# Shaping a nanobody against a STAS/SEC14 domain

How does a binder grip a surface crowded with charges? Acidic and basic side chains are comfortable in water, and covering them costs energy that hydrogen bonds, salt bridges or close packing must repay. That was the problem posed by our target, a STAS/SEC14 domain-containing protein from Actinomycetota.

The target sequence: MRCEWLEENGLRFLCVDYRGGLSKDEMLTLLEQQVGEVEAAGHGARVLILVDPNDRPHPDFLDAVKHAYRERMDPAGAKVAFVGVSGIGRSVVRGLQLMAGGLGALAFPARDKALEYLAR

The starting nanobody, 122 residues long: QVQLQESGGGLVQAGGSLRLSCAASGNTSSIYWTGWYRQAPGKEREFVAGIFSSGTTNYADSVKGRFTISRDNAKNTVYLQMNSLKPEDTAVYYCAVNLKGQTSSRYFNPYWGQGTQVTVSS

A model of the two together, with the target as the first chain:
């Protein structure tokens, strides 16, 4: 499954895997699954998001991400760590940080650093 | 690639203290997190305390304020100081480590120690 609750390092988190060449519609479907799980968990969910550094997501997906974070993820208090971000993806994550006032979403070079951030 | 040697378990009266040790050998530079889990008879294994290579720690609610995890980098050893022990802390305690470089699995696959028995008598 691409959207699944996991436990690692004594930490429960939602793992969302956008890797593997997903279409725009597959990414949009996965985004709704992600947001639905975060909302169902109540407040303060920890989220690990895996992306391919070579992916170039469709602009419609990127717009949907910005909207979903502003309207649903951030209000739910989600703490989000991205792994695999490069190029334009870094600009997207920086935009998400700025919309949240510098809280909640950061990009990391590796899974271990992301999980450490989520544990803080 | 990594071997874990646990020690420090035993029998202790309620209110007492024990210190568990988890000494790591082999490819220890890849370790980014070390933790303690415990399993009482008839119960599922549960998380107790963990420490990242950076020094960041996390604890289960049931042990906060009583247990302290720490690391001696020179000895590649992680300690669990257990104070104010209660009979419900009775369990086999397991050390576990996670290594850097796991990229594709959704499941975390730690290396586990063999466990050390802690028994707290009333």
């Amino acid at each position: 499954m691409r959207c699944e609750w996991l436990e690692e390092n004594g930490l429960r988190f939602l793992c969302v895997d956008y890797r593997g060449g997903l279409s725009k519609d597959e990414m949009l479907t996965l985004l709704e699954q992600q947001v639905g799980e975060v909302e169902a968990a109540g407040h303060g969910a920890r989220v690990l998001i895996l992306v391919d550094p070579n992916d170039r997501p469709h602009p419609d997906f990127l717009d949907a991400v910005k909207h979903a974070y502003r309207e649903r993820m951030d209000p739910a208090g989600a703490k989000v760590a991205f792994v695999g971000v490069s190029g334009i993806g870094r600009s997207v994550v920086r935009g998400l940080q700025l919309m949240a006032g510098g809280l909640g979403a950061l990009a990391f070079p590796a899974r271990d650093k992301a999980l450490e951030y989520l544990a803080r | 690639q990594v071997q874990l040697q646990e020690s420090g378990g035993g029998l202790v009266q309620a209110g007492g203290s024990l210190r568990l040790s988890c000494a790591a050998s082999g490819n220890t530079s890849s370790i980014y997190w070390t933790g303690w889990y415990r399993q009482a008879p008839g119960k599922e294994r549960e998380f107790v305390a963990g420490i990242f290579s950076s020094g960041t720690t996390n604890y289960a609610d049931s042990v906060k304020g009583r247990f302290t995890i720490s690391r001696d980098n020179a000895k590649n050893t992680v300690y669990l100081q257990m104070n104010s022990l209660k009979p419900e802390d009775t369990a086999v305690y397991y050390c576990a480590v996670n290594l850097k470089g796991q990229t594709s699995s959704r499941y975390f696959n730690p290396y586990w120690g063999q466990g050390t028995q802690v028994t707290v008598s009333s």

Residues are numbered sequentially along each chain, with no antibody numbering scheme. All structures here were modeled, and every effect on binding is a computed estimate that no experiment has checked.

In the starting model, the nanobody's Y32, W33, F52, N58 and N98 gathered around the target's loop residue N9. Its S54 and T56 hydrogen-bonded to E116 on a target helix, while CDR3 reached the target's E4, L6 and E8. Each design was compared with the best one so far, the parent sequence.

## Y32F/N58L/T103R/F108Y

This design scored below the parent sequence. In CDR1, F32 still lay against the target's D112 but lacked the hydroxyl for bonding to E8 and N9. In CDR2, L58 traded a hydrogen bond to the N9 backbone for packing on G10, L11 and A119. In CDR3, R103 found no lasting partner, and Y108 moved from E8 toward R111, D112 and L115. The lost hydrogen bonds may have outweighed these gains, though no edit was isolated.

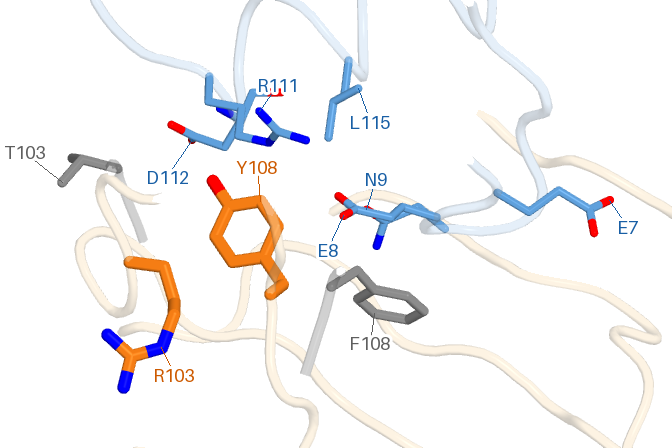
The binder's F108Y and T103R, with old side chains gray, new ones orange, and target residues including E8, R111, D112 and L115 blue. These views use one predicted model apiece and draw its polar contacts as dashes; the text counts only contacts that most of the models share.

## F52L

With F52L alone, predicted binding was greatly reduced. The CDR2 phenylalanine had bridged the target's N9 and the helix bearing L115, E116 and A119. With leucine, the nanobody could not be placed reliably, which suggested that this spot needed the broad, flat ring and that hydrophobicity alone was insufficient.

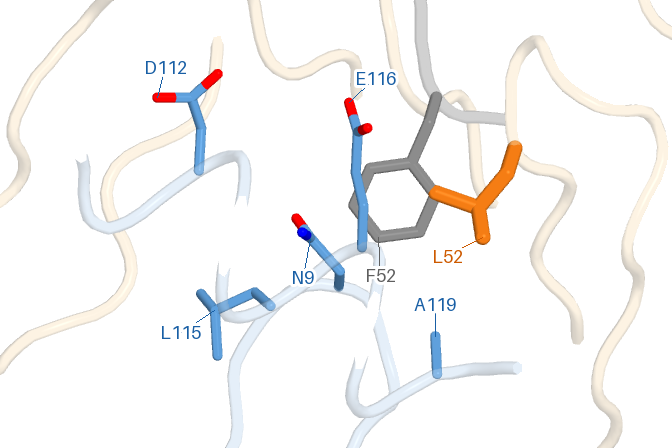
F52L beside the target's N9, L115, E116 and A119.

## R106S

R106S was predicted to be neutral. The CDR3 arginine had formed a salt bridge with the target's E4, bonded to the M1 backbone and rested on L6, whereas serine only grazed the surface. Elsewhere, the binder's N58 gained a bond to the G10 backbone and its F52 left N9. Perhaps the salt bridge had done little more than repay the water it displaced. The parent sequence stayed.

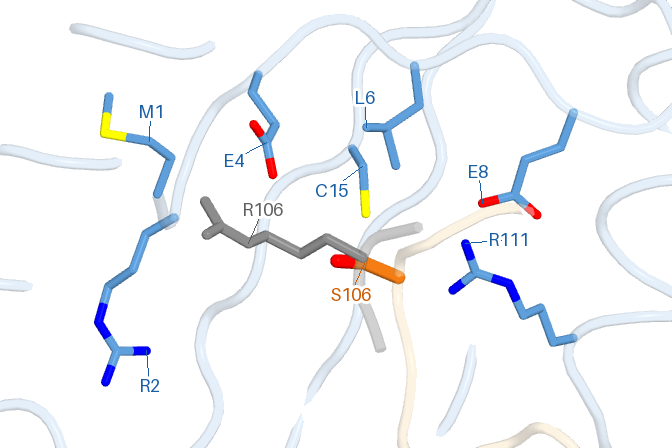
R106S with the target's M1, E4, L6 and R111.

## S105G

Predicted binding was essentially unchanged by S105G. This CDR3 serine had only brushed the target's R111, so little was at stake when glycine lost that touch. The edit was not kept.

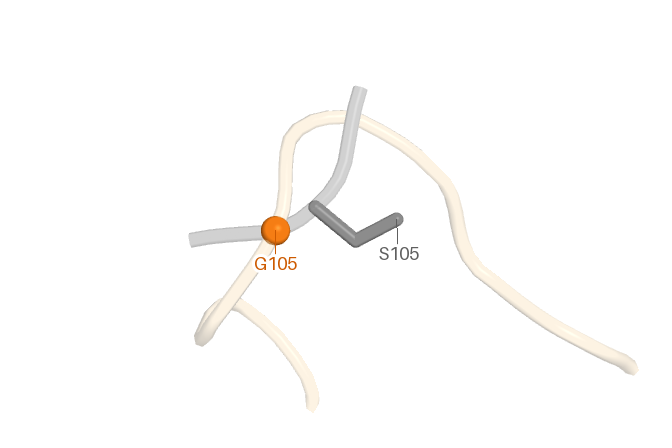
S105G, with no target residue near enough to draw.

## S54F/K100M

The S54F/K100M design underperformed in silico. In CDR2, F54 lay against the target's K113 and E116 but gave up serine's hydrogen bond to E116. In CDR3, M100 packed on D112, which lysine had scarcely reached. Both edits put nonpolar groups against carboxylates, a plausible cost, although their shares could not be separated.

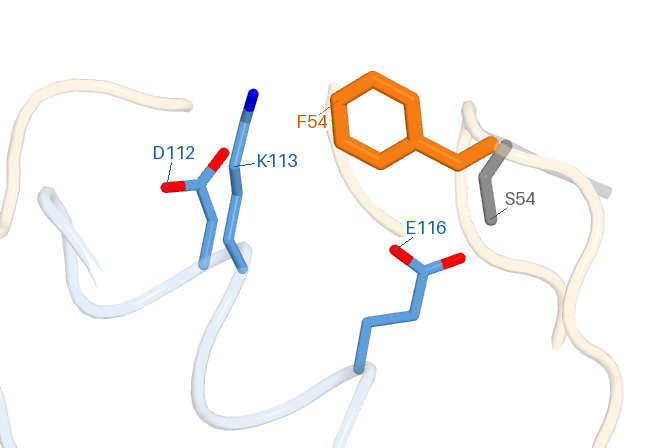
S54F near the target's D112, K113 and E116.

## F52M/S104I/Y107F/F108Y

This combination scored far below the parent sequence. No dependable pose emerged, so the new contacts were unknown. Among the CDR3 residues replaced, S104 and Y107 had been marginal, and F108 had rested on the target's E8. Given F52L, losing the ring at position 52 was the leading suspect.

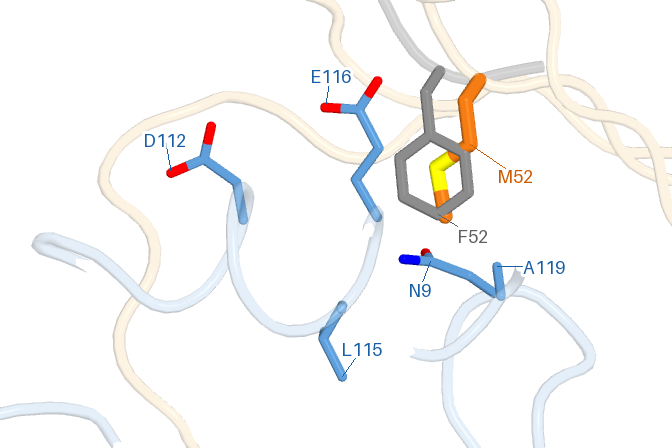
F52M among the target's N9, L115, E116 and A119.

## F52S/S54N/N58L/F108L

These edits were predicted to be strongly deleterious. They removed the F52 ring and N58's bond to the target's N9 backbone, while altering the binder's partners for E116 and E8. The complex was too uncertain to interpret, but the result again fitted a need for F52.

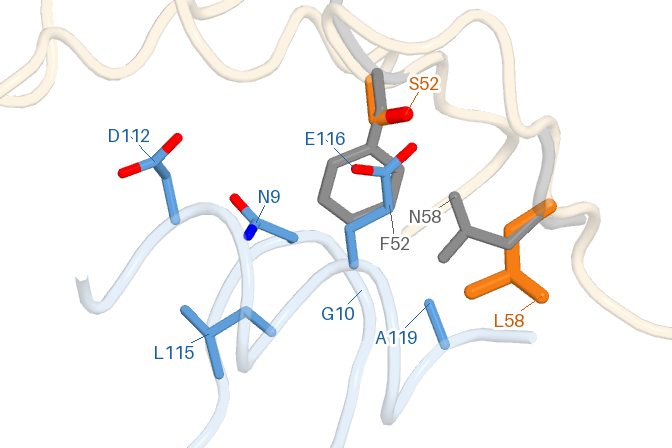
F52S and N58L, laid onto the parent pose, near the target's N9, G10 and E116.

## T56W/T103V/S105V/F108V

This design outperformed the parent sequence in silico and replaced it. In CDR2, W56 exchanged threonine's hydrogen bond to the target's E116 for packing on R120; an indole face is well suited to lying against arginine. In CDR3, V103 made a backbone hydrogen bond to R19, while V105 and V108 made only glancing contacts. The binder's framework Y37 gained a bond to the G10 backbone, and F52 came off L115. W56 offered an appealing explanation, but the credit belonged to the whole set.

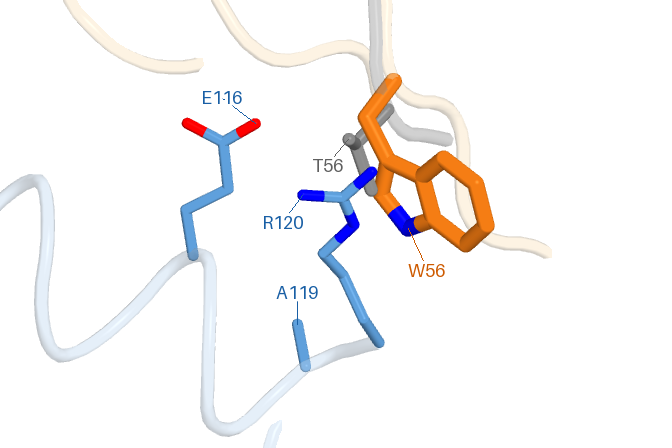
T56W beside the target's E116, A119 and R120.

## T28I

T28I left predicted binding about where it had been. Neither side chain at this CDR1 position held on to the target. The backbone bond from the binder's V103 to R19 disappeared without evident cost, and threonine was retained.

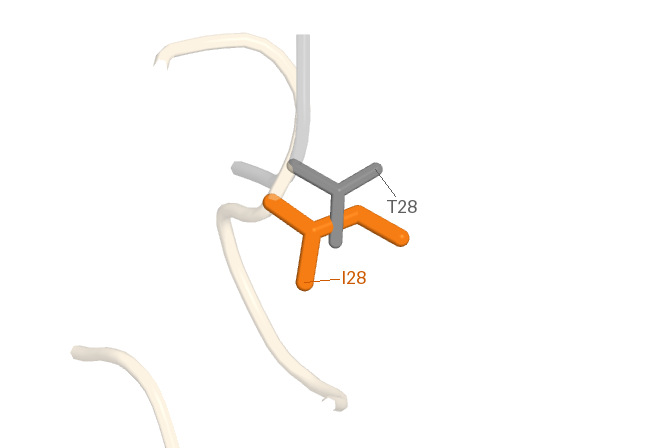
T28I, with no target residue within drawing range.

## W33R/F52I/V105T/Y107S

Predicted binding was sharply reduced for this design, which had no trustworthy pose. The binder's W33 and F52 had both pressed on the target's N9, and Y107 had come to rest on L6. Stripping away these aromatic surfaces probably mattered more than changing the lightly engaged V105.

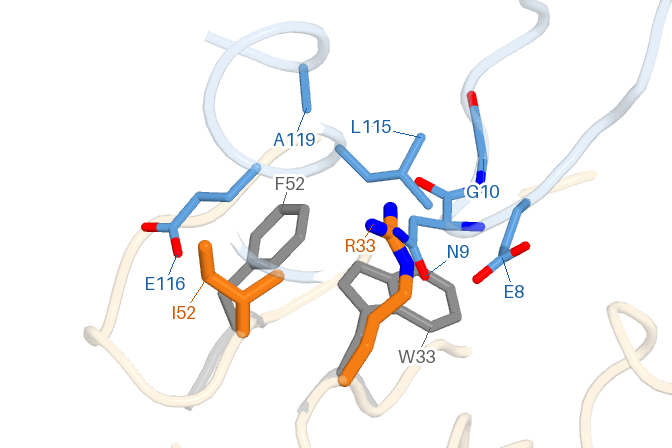
F52I and W33R, superimposed on the parent pose, around the target's N9, E116 and A119.

## Y32D/N98M/K100I/Y107K

This design also scored far below the parent sequence, and its placement was unresolved. The binder's Y32 and N98 had supplied hydrogen bonds to the target's N9, and Y107 had covered L6. In the old pose, D32 would have brought a negative charge near E8 and D112, while M98 could not have replaced an amide's bonding. Either might have hurt, as might the other edits.

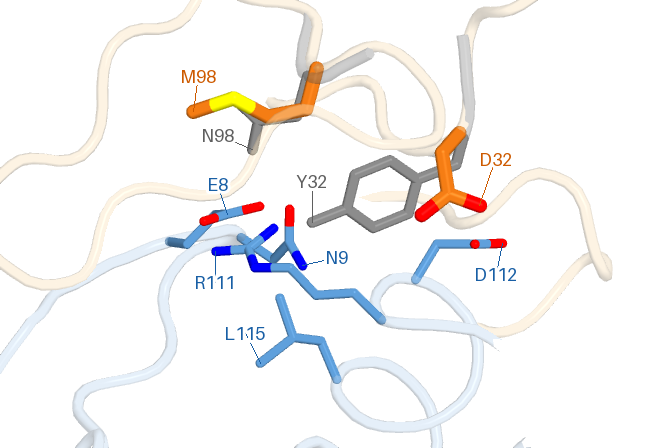
Y32D and N98M, overlaid on the parent pose, near the target's E8, N9 and D112.

## S54H/K100Y/V103K/V105W

Together these edits underperformed badly in silico. Each introduced a larger side chain, and no credible arrangement was found. The binder's S54 had bonded to the target's E116, K100 had skimmed D112, and V103 and V105 had sat by R19. Crowding, or repulsion between K103 and R19, was conceivable but unproven.

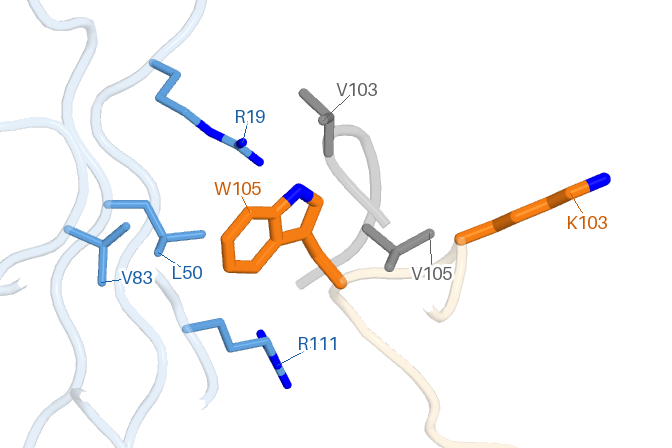
V105W and V103K with the target's R19, L50, V83 and R111.

## S104I

On its own, S104I was predicted to be beneficial, and it was carried forward. Serine had hardly reached the target's R19. Isoleucine packed on the strand residues L50 and V83, and its backbone took over the bond to R19 from V103. The binder's K100 also settled against D112. A branched hydrocarbon covering nonpolar target surface was the likely gain. This same edit had appeared in the poorly scoring F52M design, a reminder that a combination can conceal a useful change.

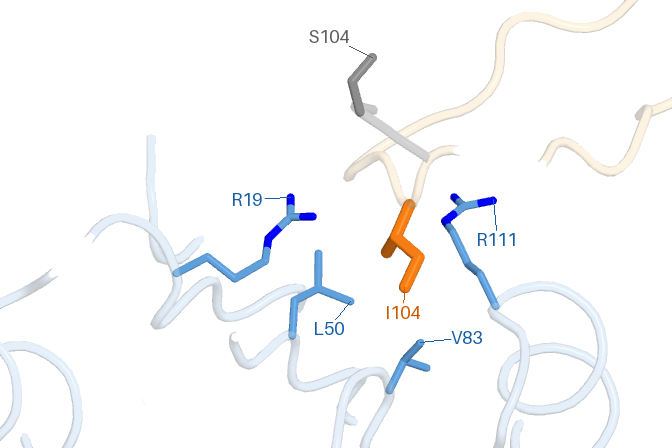
S104I, with the old binder laid onto the new pose, beside the target's R19, L50 and V83.

## V108E

V108E scored below the parent sequence. Valine had made a backbone hydrogen bond to the target's E8, whereas glutamate set one carboxylate close to another. The binder's R106 regained its salt bridge with E4, but I104 left L50 and V83, and K100 left D112. Repulsion may have shifted CDR3 away from its packing.

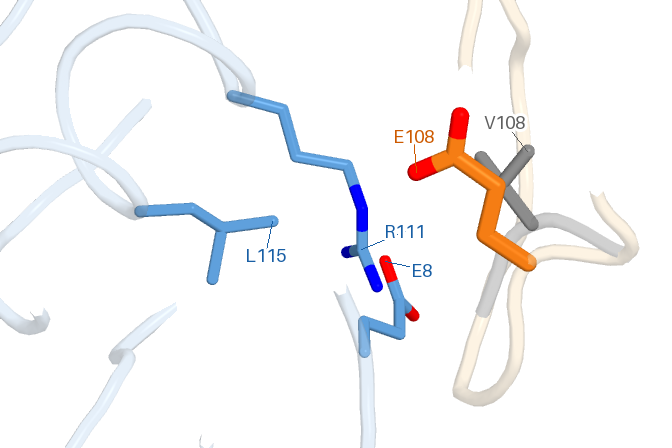
V108E near the target's E8, R111 and L115.

## G101S/Q102R

Predicted binding was improved by G101S/Q102R, which became the parent sequence. Neither CDR3 position engaged the target consistently, before or after. Nearby, the binder's V105 gained packing on R111 while Y107 lost L6. The contacts did not explain the improvement, though a change in loop shape was possible.

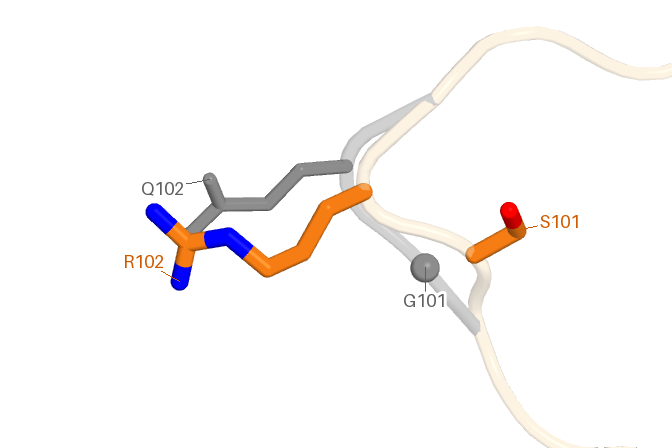
G101S and Q102R, with no target residue close enough to show.

## S54N/V108Y

This pair was predicted to be markedly deleterious. The binder's N54 kept the hydrogen bond to the target's E116 and added packing. Y108 made a backbone bond to E8 and leaned on R111, while V105 lost its own packing there. Tyrosine may have displaced V105, but these modest changes did not account for so large a drop.

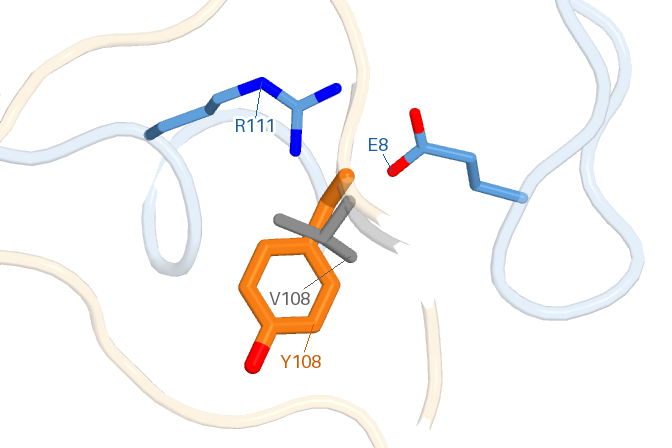
V108Y beside the target's E8 and R111.

## What the target asked for

The best design combined T56W, G101S, Q102R, T103V, S104I, S105V and F108V. It scored far above the starting nanobody, with a confidently modeled interface.

Its sequence: QVQLQESGGGLVQAGGSLRLSCAASGNTSSIYWTGWYRQAPGKEREFVAGIFSSGWTNYADSVKGRFTISRDNAKNTVYLQMNSLKPEDTAVYYCAVNLKSRVIVRYVNPYWGQGTQVTVSS

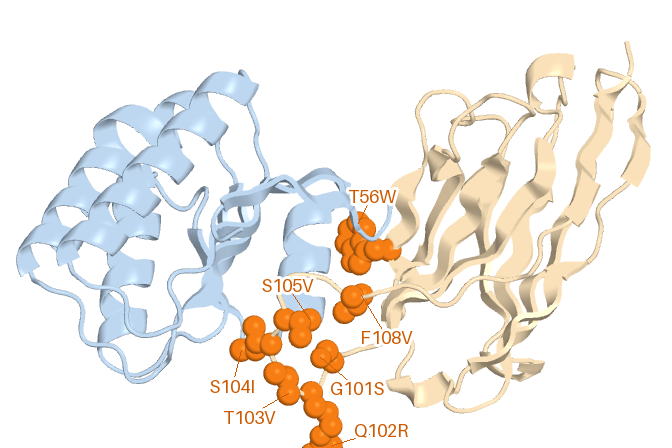
The whole final complex, with the target pale blue, the binder pale orange and side chains changed from the start as orange spheres.

The predictions favored a firm hold on the target's N9 loop, with packing from the binder's W33, F47 and F52 and hydrogen bonds from Y32, N58 and N98. The evidence was clearest for F52, since every design replacing it fared far worse. They also favored keeping the small hydroxyl of S54 against E116, although that position was never edited alone.

Beyond this center, they favored a branched hydrophobe at binder position 104 for the target's L50 and V83. W56 against R120, V105 against R111 and V108 against E8 were supported as part of a group, as were S101 and R102. The binder's R106 ended in a salt bridge with D17, though it had been dispensable in the starting design.

Above all, the predictions argued against removing the F52 ring or placing an acid at position 108 beside the target's E8. More tentatively, they discouraged tyrosine at 108 and giving up the hydrogen bonds around N9.